The target was a DUF4296 domain-containing protein from Flavobacterium.

Target sequence: MKLKIVYILLLSFFSCQKNKHIQDNKANINSEEVITINQITTIKDTLAYNIRKKGDRDSYDELFYSMMESTKEESTDSVMVYSKIMAEKYHYEKAYFDYFQALCRKYNISYDYGDYSTLNLSKMDNTAKKKAIYWLNKMIKNNLITKQQYDSIKK

Starting nanobody, numbered sequentially like the target: EVQLQASGGGFVQPGGSLRLSCAASGYTFGIYAIGWFRQAPGKEREFVSAIRWSGSSRTYYADSVKGRFTISRDNSKNTVYLQMNSLRAEDTATYYCAPAMVRDGVVEPQGSNYWGQGTQVTVSS

A model of the two together, with the target as the first chain:
């Protein structure tokens, strides 16, 4: 039982110190303390819609942090999907870096932030390496990294 | 080309307070979070606190500082603050701020090239 209840609801977000629901249920429906699996899926669907249809940067940032803090392998793939949309369709410069970070995480590649000379792609399989190089070249084309930075990467 | 500058250290008696600042300059795409780390002489560097750099201002604390330290962010100044209250002798260390990553509740630096000189905090009676 929850416990709780209630707020869930958009109205409770506007006045979280107040008390509420979209259609005020009985007291057995508490809201802000308990999130069910179905409600979690609904929240993700809303963020995904805002990203795909609106390019909403706040929704993307929230999903990015949620997925990158997770240990699930599928979360890394999801970051790559949404960061690609935000970078290419909506021109969010941060998302270019987010995609590359997620790609490195997927293939267990680490490097020092901002120091591409510490980045080594030579152990990636050929398909993964081509994907990394393709994306790095997009970052050069968009003036996000320099040719000198790219040339410092061991490939 | 990002620079992180830690400041605000000093000498303080047990029970006292200090506020550290971490000012970012340059441009910060790809920074995940800003973290405070500390290292006492002869000891390994350890995590203290972190805050997300973008999105919602989620915060993270080492157990040893929960309830005494508060991290915050002022985006208009590109600065992260660490308010340290109820300081103890064991808080004596050099404090560093650095780009950080968070995965499964574990906070790690995003690399090794930005530790700088840090700022000294000394808690002594």

All structures and mutation effects here were computational predictions, not measurements.

## Variant 1: R52M

The binder was changed by R52M, and predicted binding was severely impaired. In CDR2, Arg52 had formed salt bridges with the target's Glu62 and Glu69. Methionine kept the packing on target Tyr65 but lacked the charge. The pose shifted, and binder Arg58 picked up Glu62, evidently an inadequate substitute.

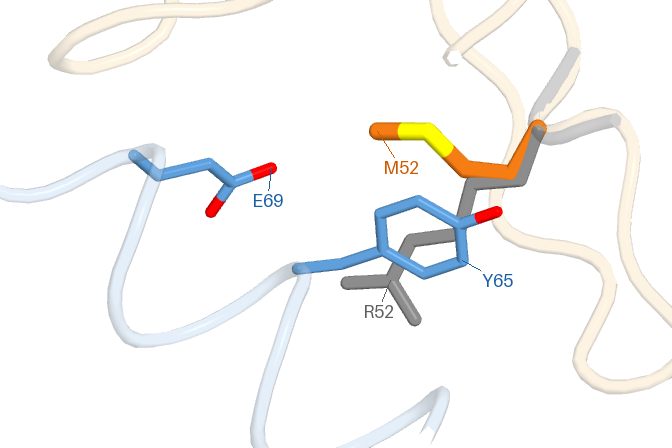
R52M near target Tyr65 and Glu69, with the old binder overlaid on the new pose (old side chain gray, new orange, target blue). Each close-up shows one of several predicted models, with close polar atoms joined by dashes; the text follows the consensus of the predictions, so the two can differ.

## Variant 2: F29L+R52K

F29L+R52K brought a large loss in modelled complex formation. No reliable pose emerged. Leucine removed a CDR1 ring that had rested against the target's Glu93, Lys94 and Phe97, while lysine kept the charge at 52 but not arginine's broad hydrogen-bonding head. Either could have been responsible.

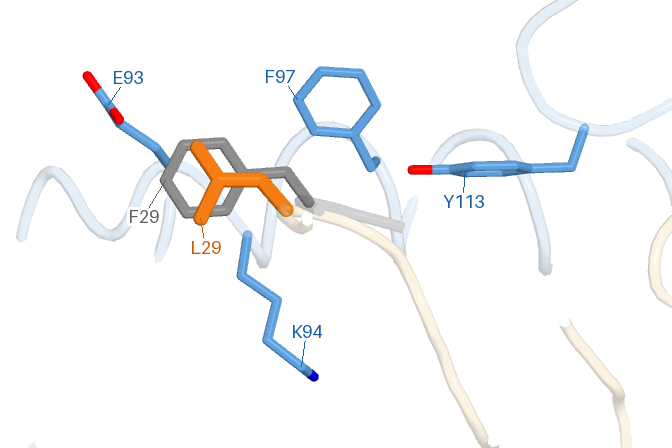
F29L overlaid on the earlier pose, near target Glu93, Lys94, Phe97 and Tyr113.

## Variant 3: I31R+Y32M

The I31R+Y32M variant was expected to bind far less tightly than the working design. It could not be placed with confidence. In CDR1, Ile31 had packed on target Tyr113, and Tyr32 on target Phe64, Tyr65 and Met68. Adding charge and removing a ring may both have suited these largely hydrophobic surfaces poorly.

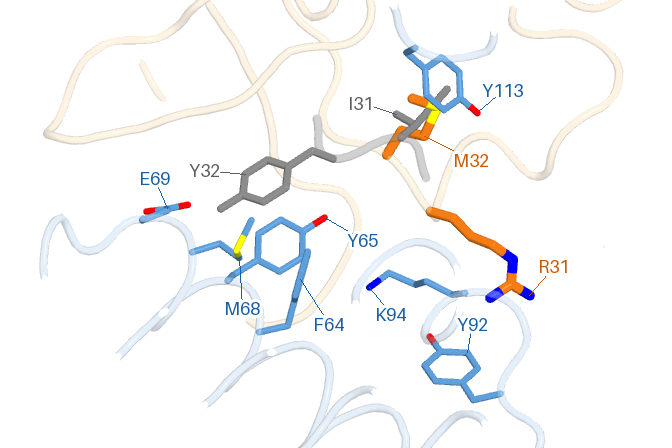
I31R+Y32M overlaid on the earlier pose, near target Phe64, Tyr65, Met68 and Tyr113.

## Variant 4: R103Q+G111Y

With R103Q+G111Y in CDR3, predicted target engagement was reduced. Glutamine removed a positive charge beside target Arg105, and Tyr111 packed on the target's Asp112 and Tyr113. However, binder Ser112 lost its hydrogen bonds to Asp112, and binder Pro99 left Tyr113, suggesting that the new ring disturbed its neighbours.

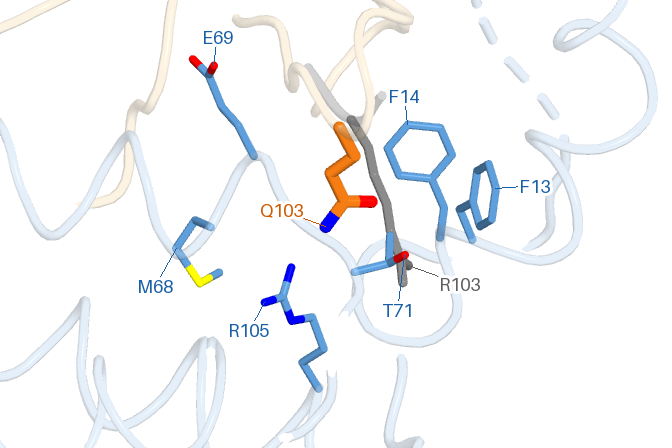
R103Q near target Thr71 and Arg105, with the old binder overlaid on the new pose.

## Variant 5: I31F+G55N

The mutations I31F+G55N impaired computed binding. Phe31 still packed on target Tyr113 and added a backbone hydrogen bond, while CDR2 position 55 remained peripheral. Binder Val2 lost Tyr113 and binder Phe29 lost target Lys94, so the larger side chain may have displaced useful packing.

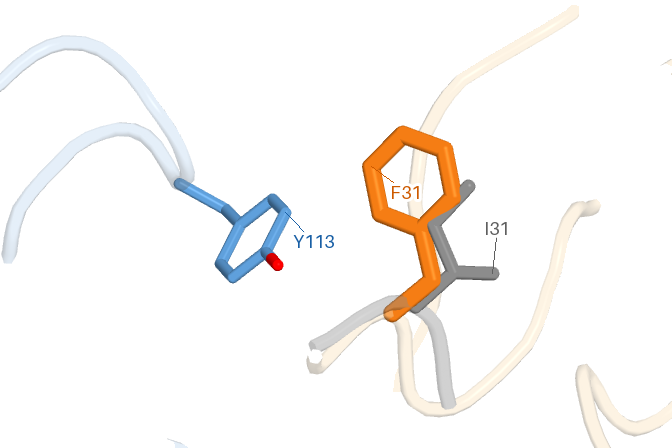
I31F beside target Tyr113.

## Variant 6: R52S

For R52S, the predicted consequence was a large loss of binding. Serine still touched target Tyr65, but the salt bridges from position 52 were gone. Again the pose shifted and binder Arg58 paired with target Glu62. A polar replacement thus fared as poorly as a hydrophobic one, pointing to arginine's charge and reach.

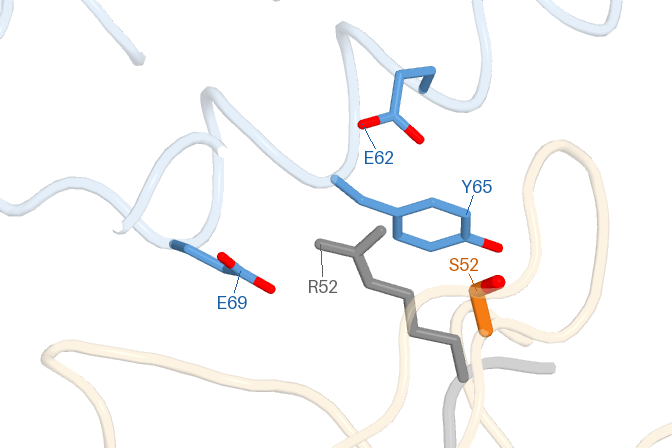
R52S near target Glu62, Tyr65 and Glu69.

## Variant 7: R52F+M101Q

The R52F+M101Q variant was likely to bind much more weakly, according to the prediction. No dependable pose was found. CDR3 Met101 had packed on target Gln101, but the earlier single mutations suggested that losing Arg52 was explanation enough.

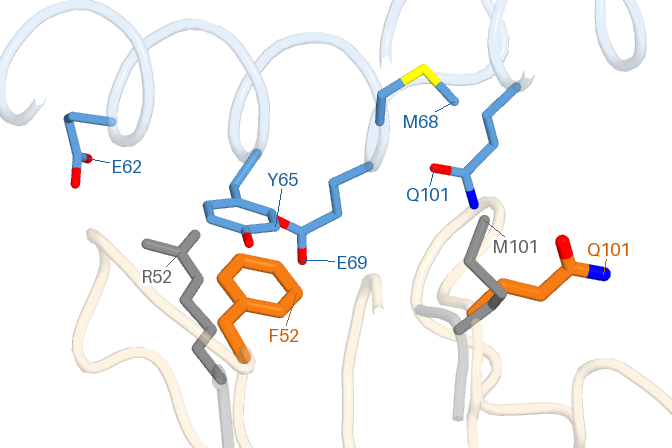
R52F+M101Q near target Glu62, Tyr65, Glu69 and Gln101.

## Variant 8: G30T+R52Y

Under G30T+R52Y, modelled engagement fell. Tyr52 packed on target Tyr65 and hydrogen-bonded to Glu69, perhaps partly replacing the salt bridges. Thr30 gripped the target's Phe97 and Tyr113, which glycine had only grazed, but its CDR1 neighbours Phe29, Ile31 and Tyr32 each gave up an interaction.

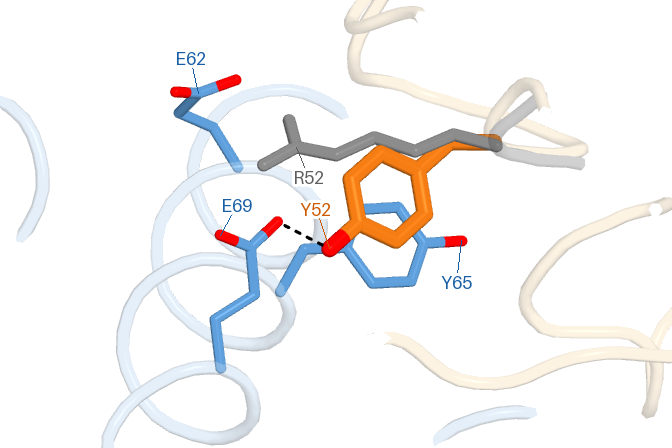
R52Y near target Glu62, Tyr65 and Glu69.

## Variant 9: R52L+S54Q

Introducing R52L+S54Q weakened predicted binding. Leu52 retained only the packing on target Tyr65, and binder Ser56 lost its hydrogen bond to Glu62. In CDR2, Gln54 traded serine's side-chain hydrogen bond for packing on the target's Tyr65 and Lys94, which may have softened the loss of arginine.

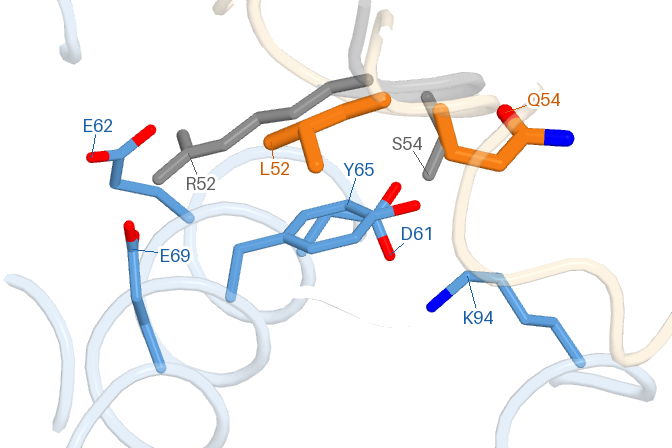
R52L+S54Q near target Glu62, Tyr65, Glu69 and Lys94.

## Variant 10: S112H

S112H produced a gain in computed complex formation and became the working design. In CDR3, histidine packed against target Asp112 where serine had hydrogen-bonded. The pose shifted, bringing binder Ser54 against target Lys94 and framework Tyr60 against target Glu69, so the benefit may have come from the overall fit.

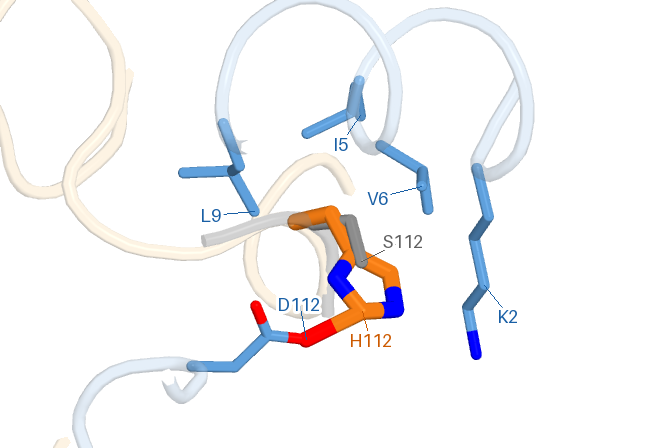
S112H near target Asp112, with the old binder overlaid on the new pose.

## Variant 11: F29P+S54Y

The F29P+S54Y variant was predicted to bind more tightly, and both mutations were carried forward. Pro29 kept only the packing on target Phe97. Tyr54 retained the backbone hydrogen bond to target Tyr65 and packed on both Tyr65 and Lys94 in a shifted pose. Broader packing or a stiffer CDR1 could have helped.

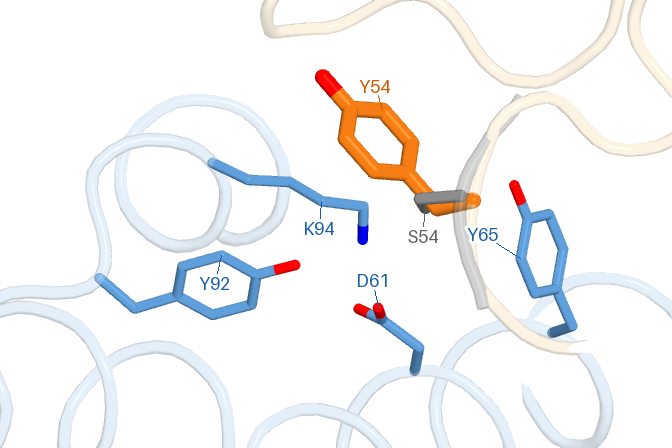
S54Y near target Tyr65 and Lys94.

## Variant 12: G30N+I31Y

The effect of G30N+I31Y was reduced engagement in the model. Asn30 reached the target's Lys94, Phe97 and Tyr113, and Tyr31 stayed on Tyr113. Yet binder Tyr27 and Pro29 lost Phe97, and Val2 lost Tyr113. As before, enlarging this part of CDR1 seemed to cost neighbouring contacts.

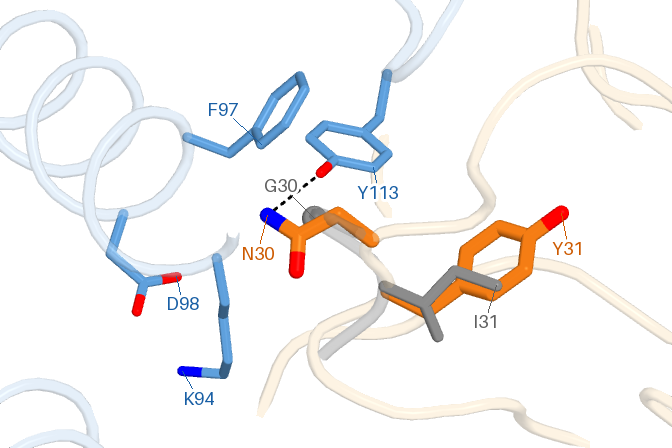
G30N+I31Y near target Lys94, Phe97 and Tyr113.

## Variant 13: Y27K+R52E

The binder next received Y27K+R52E, and predicted binding dropped sharply. Its placement became uncertain. Lysine removed a CDR1 ring from target Phe97, while Glu52 put negative charge where target Glu62 and Glu69 would probably repel it. The two effects could not be separated.

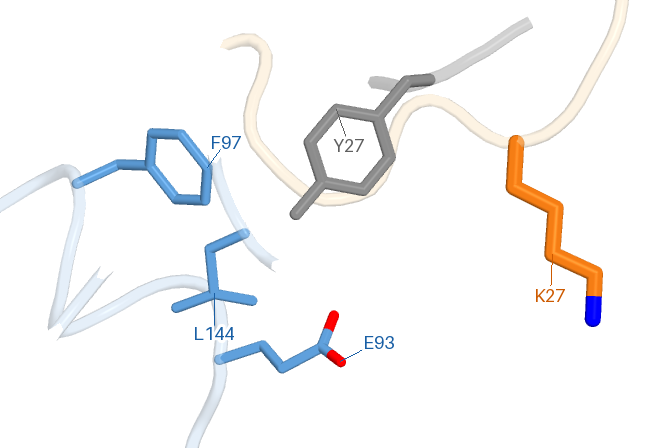
Y27K overlaid on the earlier pose, near target Glu93, Phe97 and Leu144.

## Variant 14: R103Y

R103Y made little difference to modelled complex formation and was not kept. Tyrosine packed on the target's Thr71 and Arg105, removing the like-charge pairing with the latter. That apparent relief brought no clear benefit.

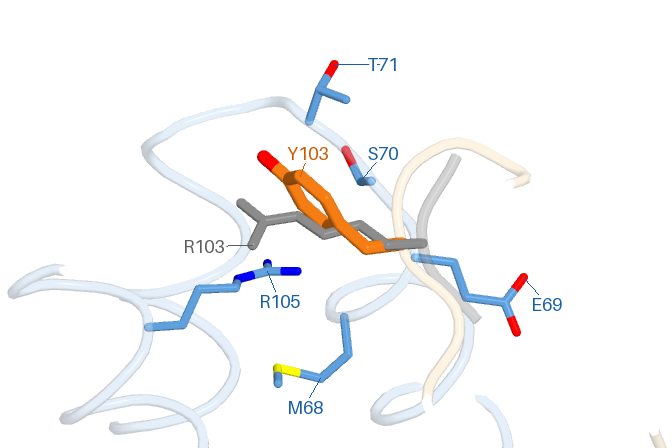
R103Y near target Thr71 and Arg105.

## Variant 15: M101Q+G111N

The M101Q+G111N variant was expected to bind more tightly and became the working design. Binder Gln101 hydrogen-bonded to target Gln101, where methionine had only packed. Asn111 went beyond glycine's glancing contact, packing on target Asp112 and hydrogen-bonding to the Tyr113 backbone. Binder Arg103 also left target Arg105. Both amides plausibly suited these polar partners, though neither was tested alone.

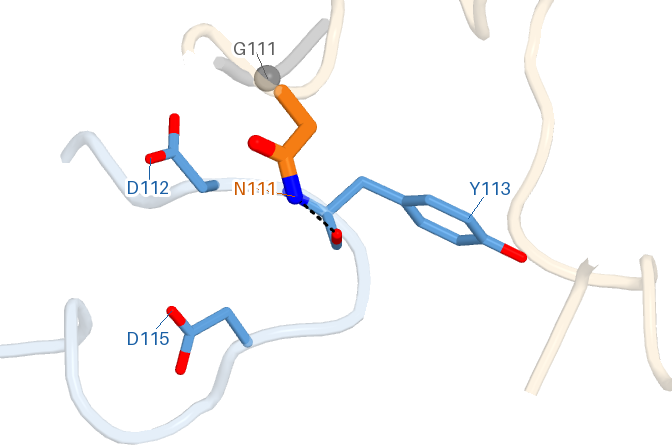
G111N near target Asp112, Tyr113 and Asp115.

## Variant 16: Y54S+R103Y

With Y54S+R103Y, computed engagement declined. Ser54 regained a hydrogen bond to target Tyr65 but gave up the packing on Tyr65 and Lys94. Tyr103 reached the target's Thr71 and Arg105, and the pose shifted. Since R103Y alone had been neutral in an earlier background, losing Tyr54 was the likelier cause.

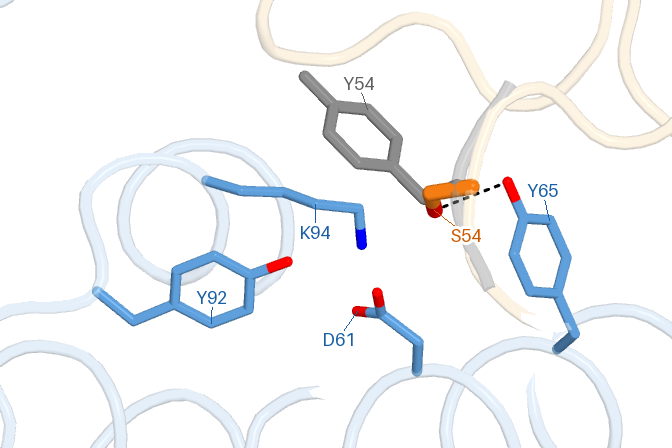
Y54S near target Tyr65 and Lys94.

## Variant 17: R58Y+R103Y

The mutations R58Y+R103Y enhanced predicted binding, and both were kept. CDR2 position 58 went from brushing target Glu69 to brushing Met1. Tyr103 packed on target Arg105, whereas Arg103 had lacked a stable contact, and in the shifted pose the backbone of binder Val102 hydrogen-bonded to Arg105. The contacts did not reveal what Tyr58 contributed.

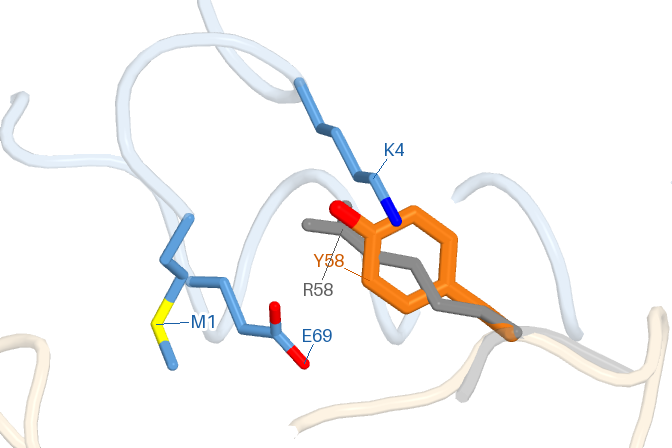
R58Y near target Met1, Lys4 and Glu69.

## The final design and the target's preferences

Variant 17 was the best design, carrying F29P+S54Y+R58Y+M101Q+R103Y+G111N+S112H. Its modelled interface was confident, and its predicted binding was far better than at the start.

Final sequence: EVQLQASGGGFVQPGGSLRLSCAASGYTPGIYAIGWFRQAPGKEREFVSAIRWYGSSYTYYADSVKGRFTISRDNSKNTVYLQMNSLRAEDTATYYCAPAQVYDGVVEPQNHNYWGQGTQVTVSS

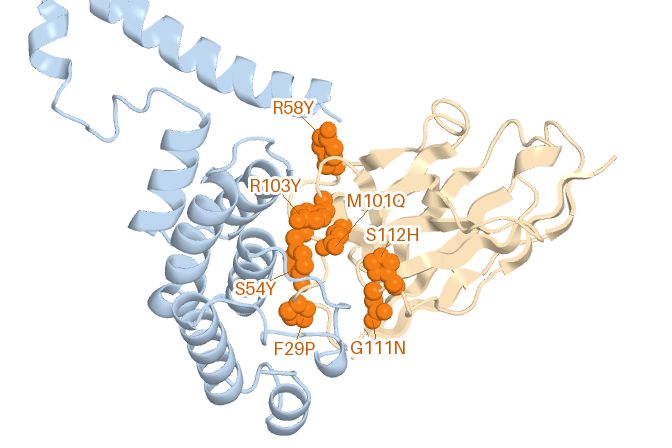
The final complex, with the target pale blue, the binder pale orange and side chains differing from the start as orange spheres.

The predictions favored arginine at binder position 52 most consistently. It ended up against target Tyr65 with a salt bridge to Glu69, and every variant replacing it fared worse. Around it, they favored aromatic packing on the same helix: binder Tyr32 on Phe64, Tyr65 and Met68, Tyr54 on Tyr65 and nearby Lys94, and Tyr60 on Glu69.

In CDR1, the favored arrangement put Tyr27 and Pro29 on target Phe97, with glycine at 30 and a compact hydrophobic Ile31 on target Tyr113. In CDR3, it used polar side chains: Gln101 for the target's Gln101 and Arg105, and Asn111, His112 and Asn113 for the target's Asp112–Tyr113 loop. Tyr103 fitted against Arg105 but gave no clear gain alone.

Above all, the predictions argued against replacing Arg52. More tentatively, because the mutations came in pairs, they disfavored larger residues at 30 and 31, a bulky ring at 111, and removing the tyrosines at 27, 32 or 54.